User: An arginine sits among aromatic and aliphatic side chains at this site on a thiosulfate sulfurtransferase from Bacillota. How do swaps in a 79-residue minibinder affect its fit there?

The target is MKRDLKEVQIIDTREKDEYDGAVKYGEKIGGHIPEAINIPFSTLFNDNGTLKSNSDIETILTEAGITKDKKVVSYCTAGIRSAYMTIVLEMLGYSDSLNYDDSFYSWAASSSSEVIK

The starting binder is SVEFEEYILKKFERALRYDKRRLKRLEKEREEAIKKGEPPPKEYEEYKEYVPVIEKNVKEYRKMVEKNKKEEEEEEENQ

A model of the two together, with the target as the first chain:
């Protein structure tokens, strides 16, 4: 039995322009992993740089279609933004969440990896 | 609860310490790569950009937890 991406929710924590194809950090190609939902790291914070309230962040997640009943995997380019996102997800009760440490660098480097722009 | 907030704070602090150590290693690798005429480590630029942002946010989260802990202690003393 094949386990597929329908059982996993993928969050791309990079900025919108990176999600759409911009190359900012020397990655081989721009774009995002298929089926990934963009929740930019910057949207977690108020204008003064503090973390938004739990309810504001939960609204962002639910409006993006992220649910607590499925696994969440987060990535960015090298894994630093997404590691932070993983802790925020745990804080809000998304307890089955993982960071894709190799992130977009590893994905983009593989000749068989598909990217969406 | 304050106990859960302290739990989450410890995770943020552990991750920040790891990120800061990794940035220091990447800085050394970058300096060595420059001396050898080699490309710098790819991860360096993202870590350099985001470690300060994350550090600021972890410090702000700590302040909030400490404030909430004080308020809880004062309420308990008034009972």
């Amino acid at each position: 039995m094949k386990r597929d991406l329908k059982e996993v929710q993928i969050i791309d924590t990079r900025e919108k322009d990176e999600y759409d194809g911009a190359v900012k950090y020397g990655e081989k190609i721009g774009g995002h992993i298929p089926e990934a939902i963009n929740i930019p790291f910057s949207t977690l914070f108020n204008d003064n740089g503090t973390l938004k309230s739990n309810s504001d962040i939960e609204t962002i997640l639910t409006e993006a279609g992220i649910t607590k009943d499925k696994k969440v995997v987060s990535y960015c380019t090298a894994g630093i933004r997404s590691a932070y996102m993983t802790i925020v997800l745990e804080m809000l009760g998304y307890s089955d969440s993982l960071n894709y440490d190799d992130s977009f660098y590893s994905w983009a480097a593989s000749s068989s990896s598909e990217v969406i722009k | 609860s304050v106990e859960f907030e302290e739990y989450i704070l410890k995770k943020f602090e552990r991750a920040l310490r790891y990120d800061k150590r990794r940035l220091k290693r990447l800085e050394k690798e970058r300096e060595e790569a420059i001396k050898k005429g080699e490309p710098p480590p790819k991860e360096y630029e993202e870590y350099k950009e985001y470690v300060p942002v994350i550090e600021k946010n972890v410090k702000e989260y700590r302040k909030m937890v400490e404030k909430n802990k004080k308020e809880e202690e004062e309420e308990e003393e008034n009972q």

Advisor: That arginine is the target's R81. All structures and binding effects here are model predictions, not experimental findings. Each step changes the binder and is compared with the template, the best design so far.

User: Binder E49, in helix 2, hydrogen-bonds to target Y25. After E49I, is binding more or less avid?

Advisor: Less avid, the model suggests. Isoleucine only grazes Y25 and cannot form the hydrogen bond, which probably explains the loss.

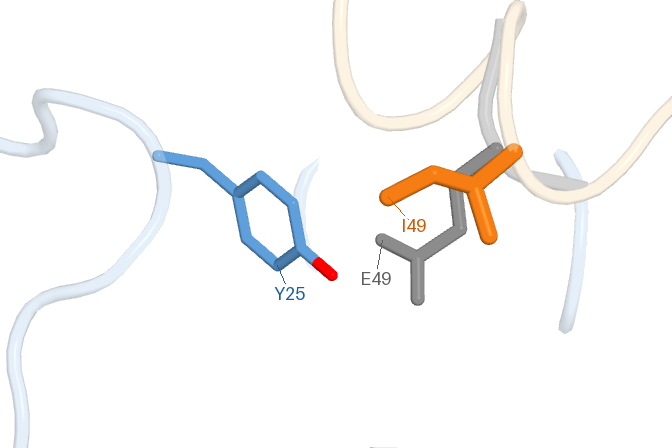
E49I beside target Y25, with the old side chain gray, the new one orange and the target blue. Only one of the repeated predictions is pictured each time, with dashes for its possible hydrogen bonds; the text goes by what most predictions agree on, which may be fewer bonds.

User: Binder D19 touches target I80, and Y61 touches M91. Binder E46 contacts Y25, T77, A78 and I80, hydrogen-bonds to A78's backbone and forms a salt bridge with R81. Would D19Y, E46D and Y61W together change binding?

Advisor: Yes, it is predicted to weaken. Y19 adds target A83 and W61 adds L51, while D46 keeps its polar bonds but loses T77 and I80. Aspartate may be too short, though it is not tested alone.

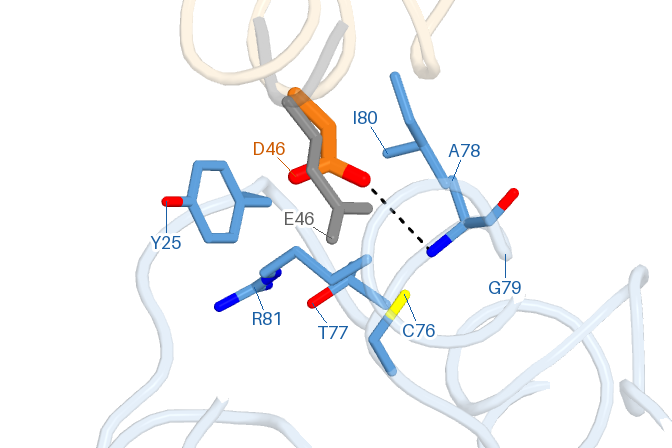
E46D with target Y25, A78 and R81.

User: Binder A15, in helix 1, scarcely reaches target I87. Statement: A15L would impair recognition. True?

Advisor: Not true; predicted recognition improves. Leucine rests against target A83, Y84 and I87, likely filling hydrophobic space that alanine leaves empty. A15L joins the template.

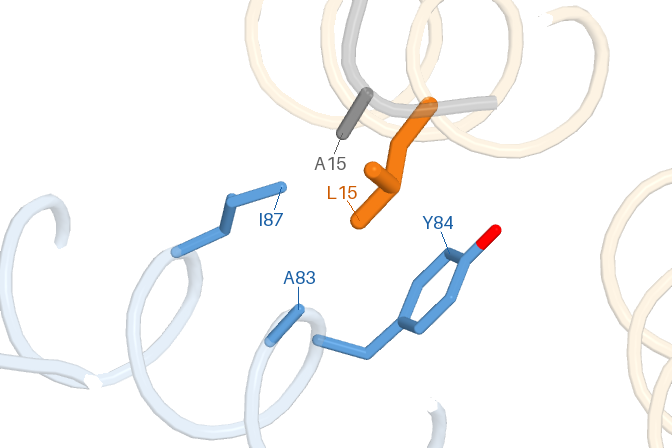
A15L with target A83, Y84 and I87.

User: Binder F12 lies against target Y84, I87 and V88, E45 touches Y25, and Y61 now only brushes L51. What happens with F12I, E45D and Y61F?

Advisor: Predicted binding goes down. D45 still touches target Y25 and F61 meets M91, but I12 misses V88. Losing the broad ring at 12 is one plausible cause.

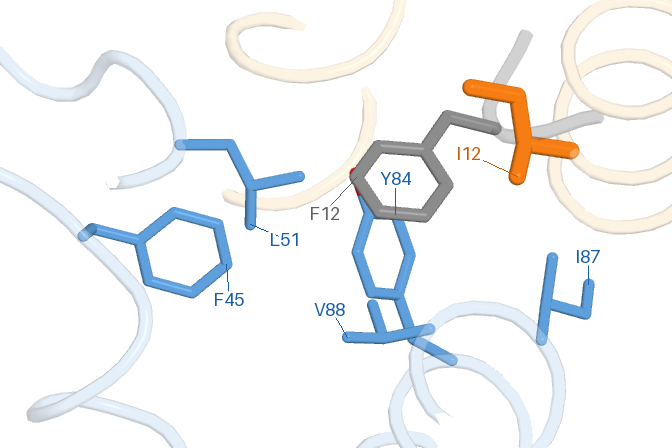
F12I with target Y84, I87 and V88.

User: Binder K42, in the loop, touches target Y105 and makes a backbone hydrogen bond to it. Is it correct that K42R outperforms the template?

Advisor: Incorrect; computed performance is on par. Arginine keeps the same charge and the same contacts with Y105. The template keeps lysine.

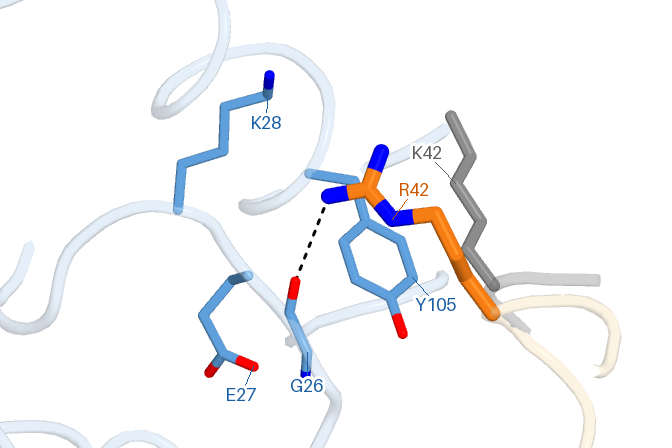
K42R beside target Y105.

User: Would K42P, at that same Y105 contact, be a setback?

Advisor: No, more like standing still in the predictions. Proline also preserves the contact and backbone bond, so a positive charge seems unnecessary here. The template is unchanged.

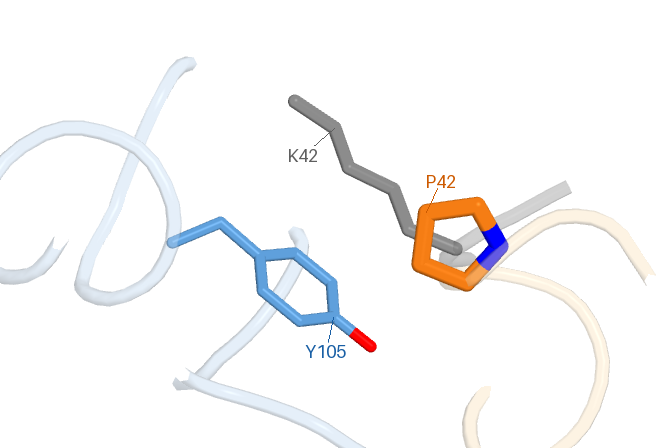
K42P beside target Y105.

User: Binder L15 touches target A83, Y84 and I87, and E49 bonds to Y25. Binder Y50 lies against F41, I80 and R81, hydrogen-bonding to the arginine. After L15E, E49I and Y50K, is binding more or less avid?

Advisor: Far less avid, by prediction, and the model finds no reliable placement for the binder. Beyond the already unfavorable E49I, an acid facing a hydrophobic patch and a lysine near target R81 could both hurt.

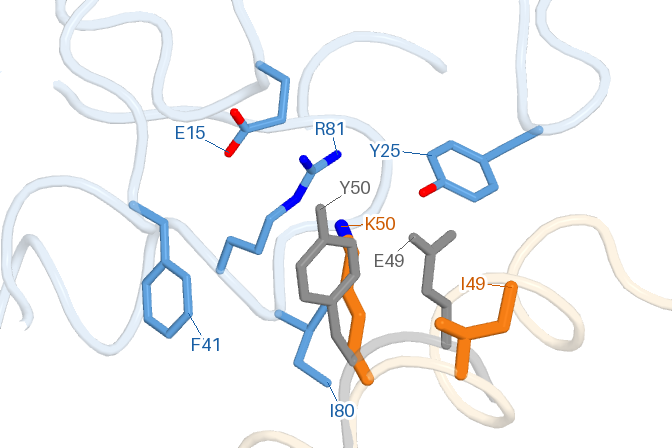
Y50K and E49I, with the variant laid onto the earlier design's pose, near target Y25, F41 and R81.

User: Binder E60, late in helix 2, touches target T50. Would E60Q make any difference?

Advisor: Essentially none is predicted. Glutamine only skims target N48, G49 and T50, suggesting that this edge contact contributes little. E60 stays.

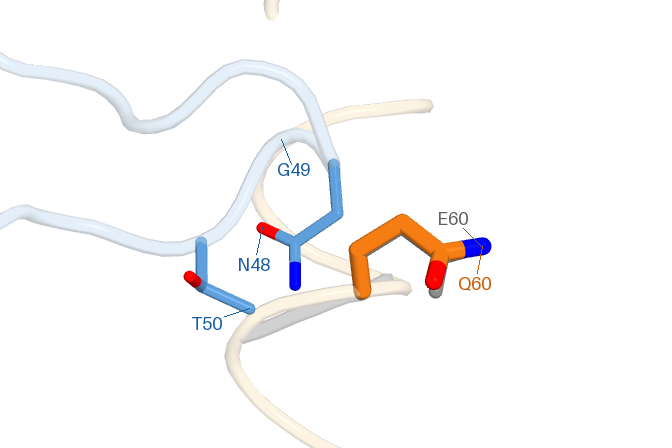
E60Q near target N48, G49 and T50.

User: Binder K11 touches target I87, K42 meets Y105, and Y47 touches I80. Statement: K11F, K42T and Y47W would impair recognition. True?

Advisor: True, and the predicted loss is large. F11 adds target M91, T42 holds Y105, and W47 adds A78 and G79. Binder E43 and E45 lose their contacts, so the bulky rings may shift helix 2, but the contacts don't clearly explain so steep a fall.

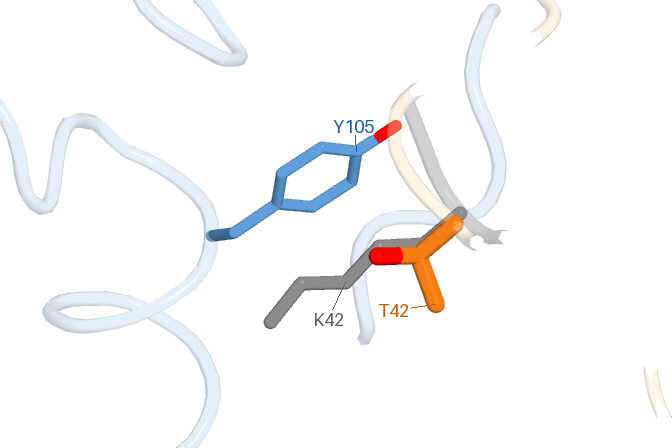
K42T beside target Y105.

User: Binder E46 touches target Y25, T77 and I80 and bonds to A78 and R81. What happens in the E46F variant?

Advisor: Modelled binding drops. Phenylalanine leans on I80 and R81 without either polar bond, and binder D19 and K42 lose their contacts. The carboxylate probably helps hold this end in place.

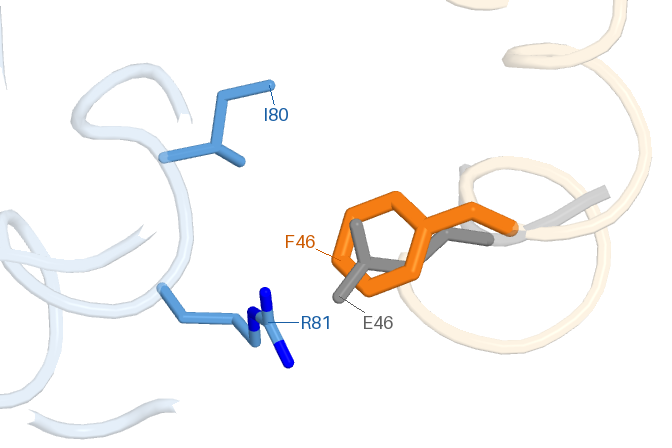
E46F near target I80 and R81, with the old binder laid onto the new pose.

User: Binder K42 meets target Y105, E45 touches Y25, and N57 touches F45. Is it correct that K42R, E45K and N57M together outperform the template?

Advisor: Correct, according to the model. R42 keeps target Y105, K45 adds a hydrogen bond to K24's backbone, and M57 lies against both F45 and L51. Binder L15 and D19 also gain interactions with target Y84. Since K42R alone is neutral, the gain probably comes from the new bond, the added hydrophobic contact or both. All three swaps enter the template.

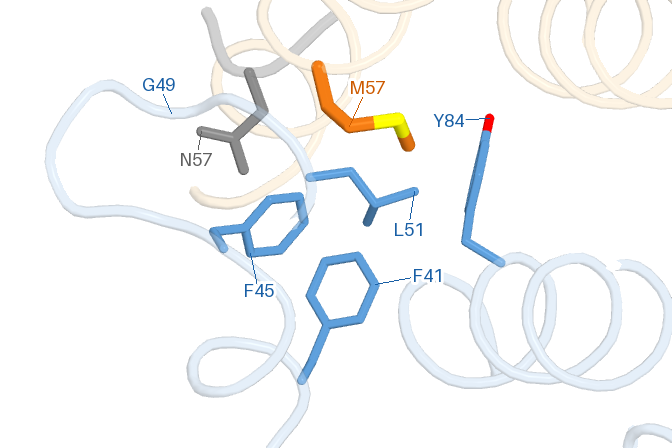
N57M with target F45 and L51.

User: Binder E46 bonds to target A78 and R81, I54 touches F41, I80 and Y84, and Y61 touches L51 and M91. Would E46D, I54T and Y61F be a step backward?

Advisor: Yes, predicted binding worsens. D46 keeps its bonds but loses target T77 and I80, T54 also loses I80, and F61 loses L51. Each smaller side chain gives up some packing, so the cost may be shared.

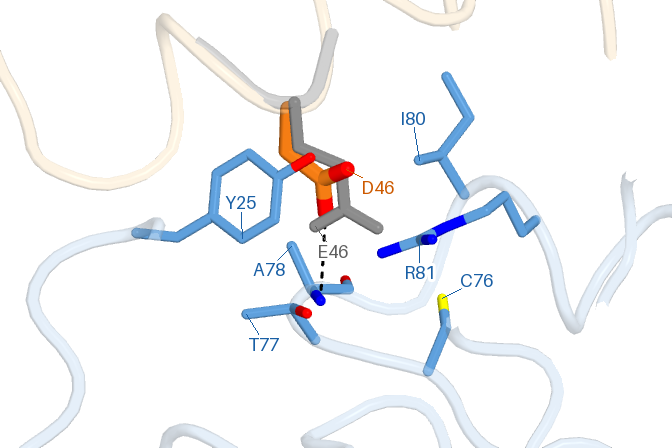
E46D with target Y25, A78 and R81.

User: Binder K11 touches target I87 and now forms a salt bridge with E90. Binder R42 bonds to Y105, and K56 touches G49. After K11P, R42Y and K56G, is binding more or less avid?

Advisor: Less avid, the predictions say. The salt bridge and the bond to target Y105 disappear, G56 makes no lasting contact, and binder Y7 lets go of E90. Proline and glycine may also unsettle their helices.

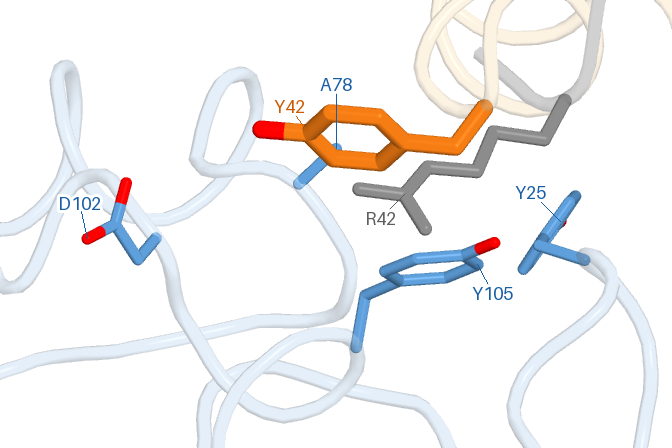
R42Y near target Y105.

User: Binder E43 touches target A78, E46 bonds to A78 and R81, and I54 touches F41, I80 and Y84. Would E43N, E46F and I54L alter binding?

Advisor: Yes, it is expected to weaken. N43 makes only glancing contact and L54 loses target I80. F46 spreads from target Y25 to Y105 but lacks glutamate's bonds, which extra packing apparently fails to replace.

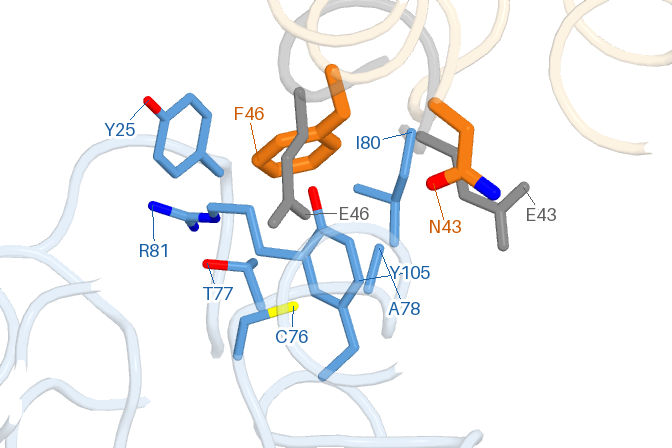
E46F and E43N with target Y25, A78, R81 and Y105.

User: Binder F12 rests on target Y84, I87 and V88. Statement: F12R would impair recognition. True?

Advisor: True; predicted recognition falls sharply. Arginine keeps only I87, and neighboring binder K11 loses packing too. This hydrophobic patch probably needs a broad nonpolar partner and tolerates charge poorly.

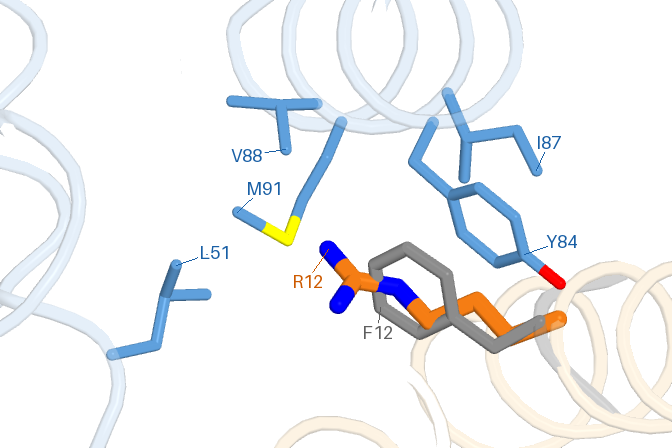
F12R with target Y84, I87 and V88.

User: Binder L15 touches target A83 and Y84, D19 touches I80 and bonds to Y84, and E46 bonds to A78 and R81. What happens with L15I, D19E and E46I?

Advisor: Computed binding declines. I15 still packs but loses leucine's backbone bond to target Y84, E19 loses I80, and I46 makes neither polar bond. Position 46 is a likely contributor, given E46F's result alone.

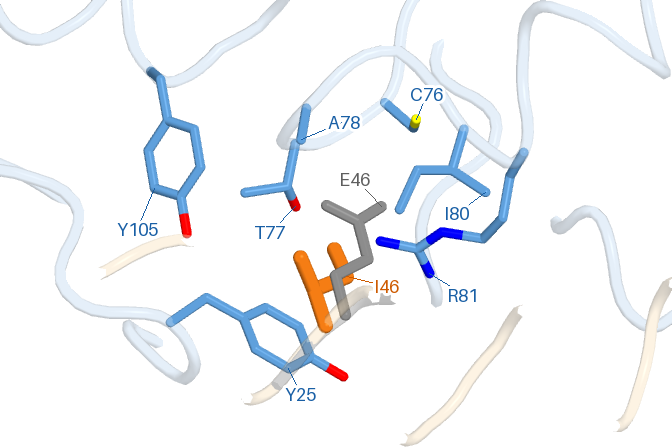
E46I with target Y25, T77, I80 and R81.

User: Binder L16 makes a backbone hydrogen bond with target Y84, D19 also bonds to Y84, and K45 bonds to K24's backbone. Is it correct that L16V, D19N and K45A outperform the template?

Advisor: Incorrect; the variant underperforms in the model. V16 has no stable contact, N19 keeps only target I80, and A45 only Y25. The lost hydrogen bonds may explain it, though their shares are unknown.

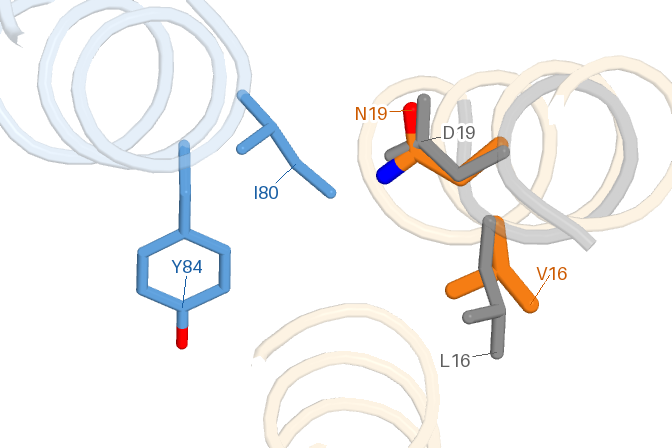
D19N and L16V near target I80 and Y84.

User: Binder L15 lies against target A83 and Y84, E46 bonds to A78 and R81, and V53 makes no consistent contact. Would L15F, E46D and V53W be a setback?

Advisor: Yes, a large predicted one. F15 adds target I87 and W53 reaches S42 and F45, but D46 loses the A78 hydrogen bond and binder Y50 leaves F41. The larger rings may crowd the interface.

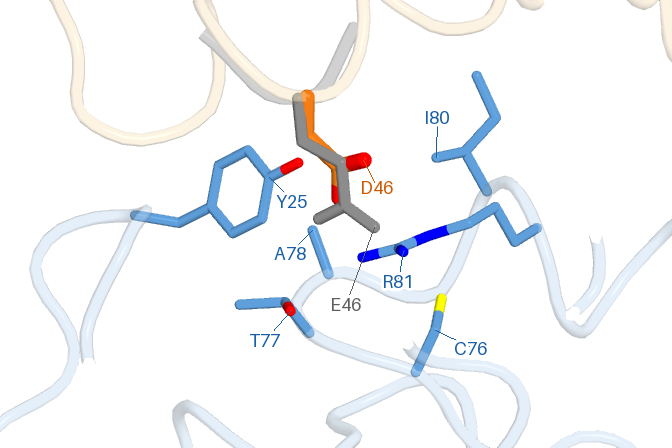
E46D with target Y25, A78 and R81.

User: Binder Y7 hydrogen-bonds to target E90, L15 touches A83 and Y84, and Y50 touches F41 and bonds to R81. After Y7R, L15F and Y50R, is binding more or less avid?

Advisor: Much less avid, as modelled. R7 loses target E90, F15 again adds I87, and R50 puts a positive charge close to R81. Repulsion is a plausible cause, consistent with the earlier variant containing Y50K, though neither swap is tested alone.

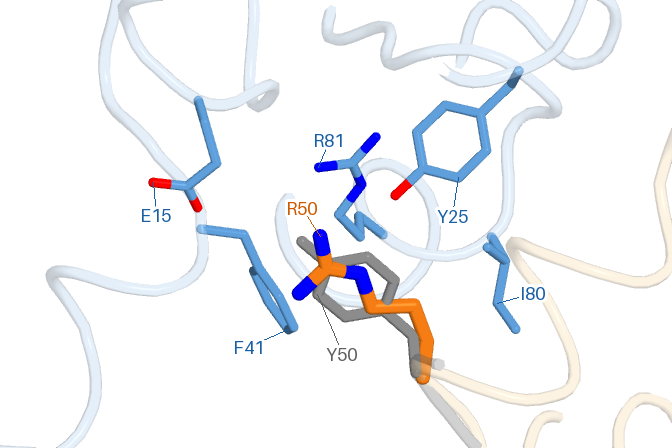
Y50R with target F41, I80 and R81.

User: Which design comes out best?

Advisor: The template carrying A15L, K42R, E45K and N57M. It is predicted to bind better than the starting design, with a confidently modelled interface.

Its sequence is SVEFEEYILKKFERLLRYDKRRLKRLEKEREEAIKKGEPPPREYKEYKEYVPVIEKMVKEYRKMVEKNKKEEEEEEENQ

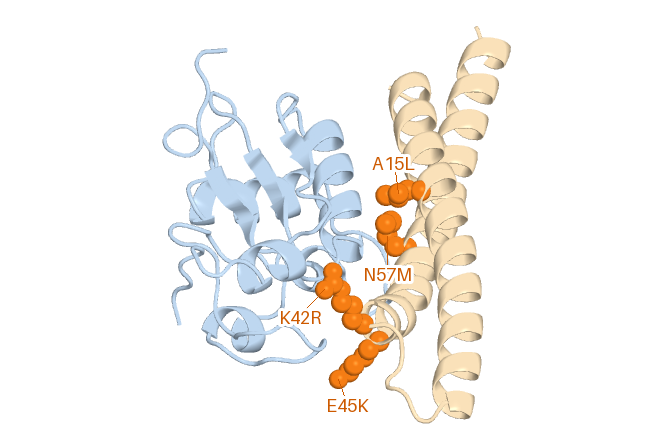
The whole final complex, with the target pale blue, the binder pale orange and the changed side chains as orange spheres.

User: What does this target want from a binder?

Advisor: The predictions favor hydrophobic cover over target A83, Y84, I87 and V88, from phenylalanine at binder position 12 and leucine at 15. Around target R81, they favor glutamate at 46, long enough to pack while bonding to R81 and A78, and tyrosine at 50. Binder E49 supplies a useful hydrogen bond to target Y25.

With less certainty, since they change only in groups, the predictions favor binder K45 toward target K24, M57 on F45 and L51, I54 on F41 and I80, D19 at Y84, and Y7 and K11 at E90. Binder position 42 accepts lysine, arginine or proline, and 60 accepts glutamate or glutamine.

They argue against charge on the hydrophobic patch, positive residues beside target R81, trading hydrogen bonds for nonpolar bulk, and adding large rings simply to touch more of the target.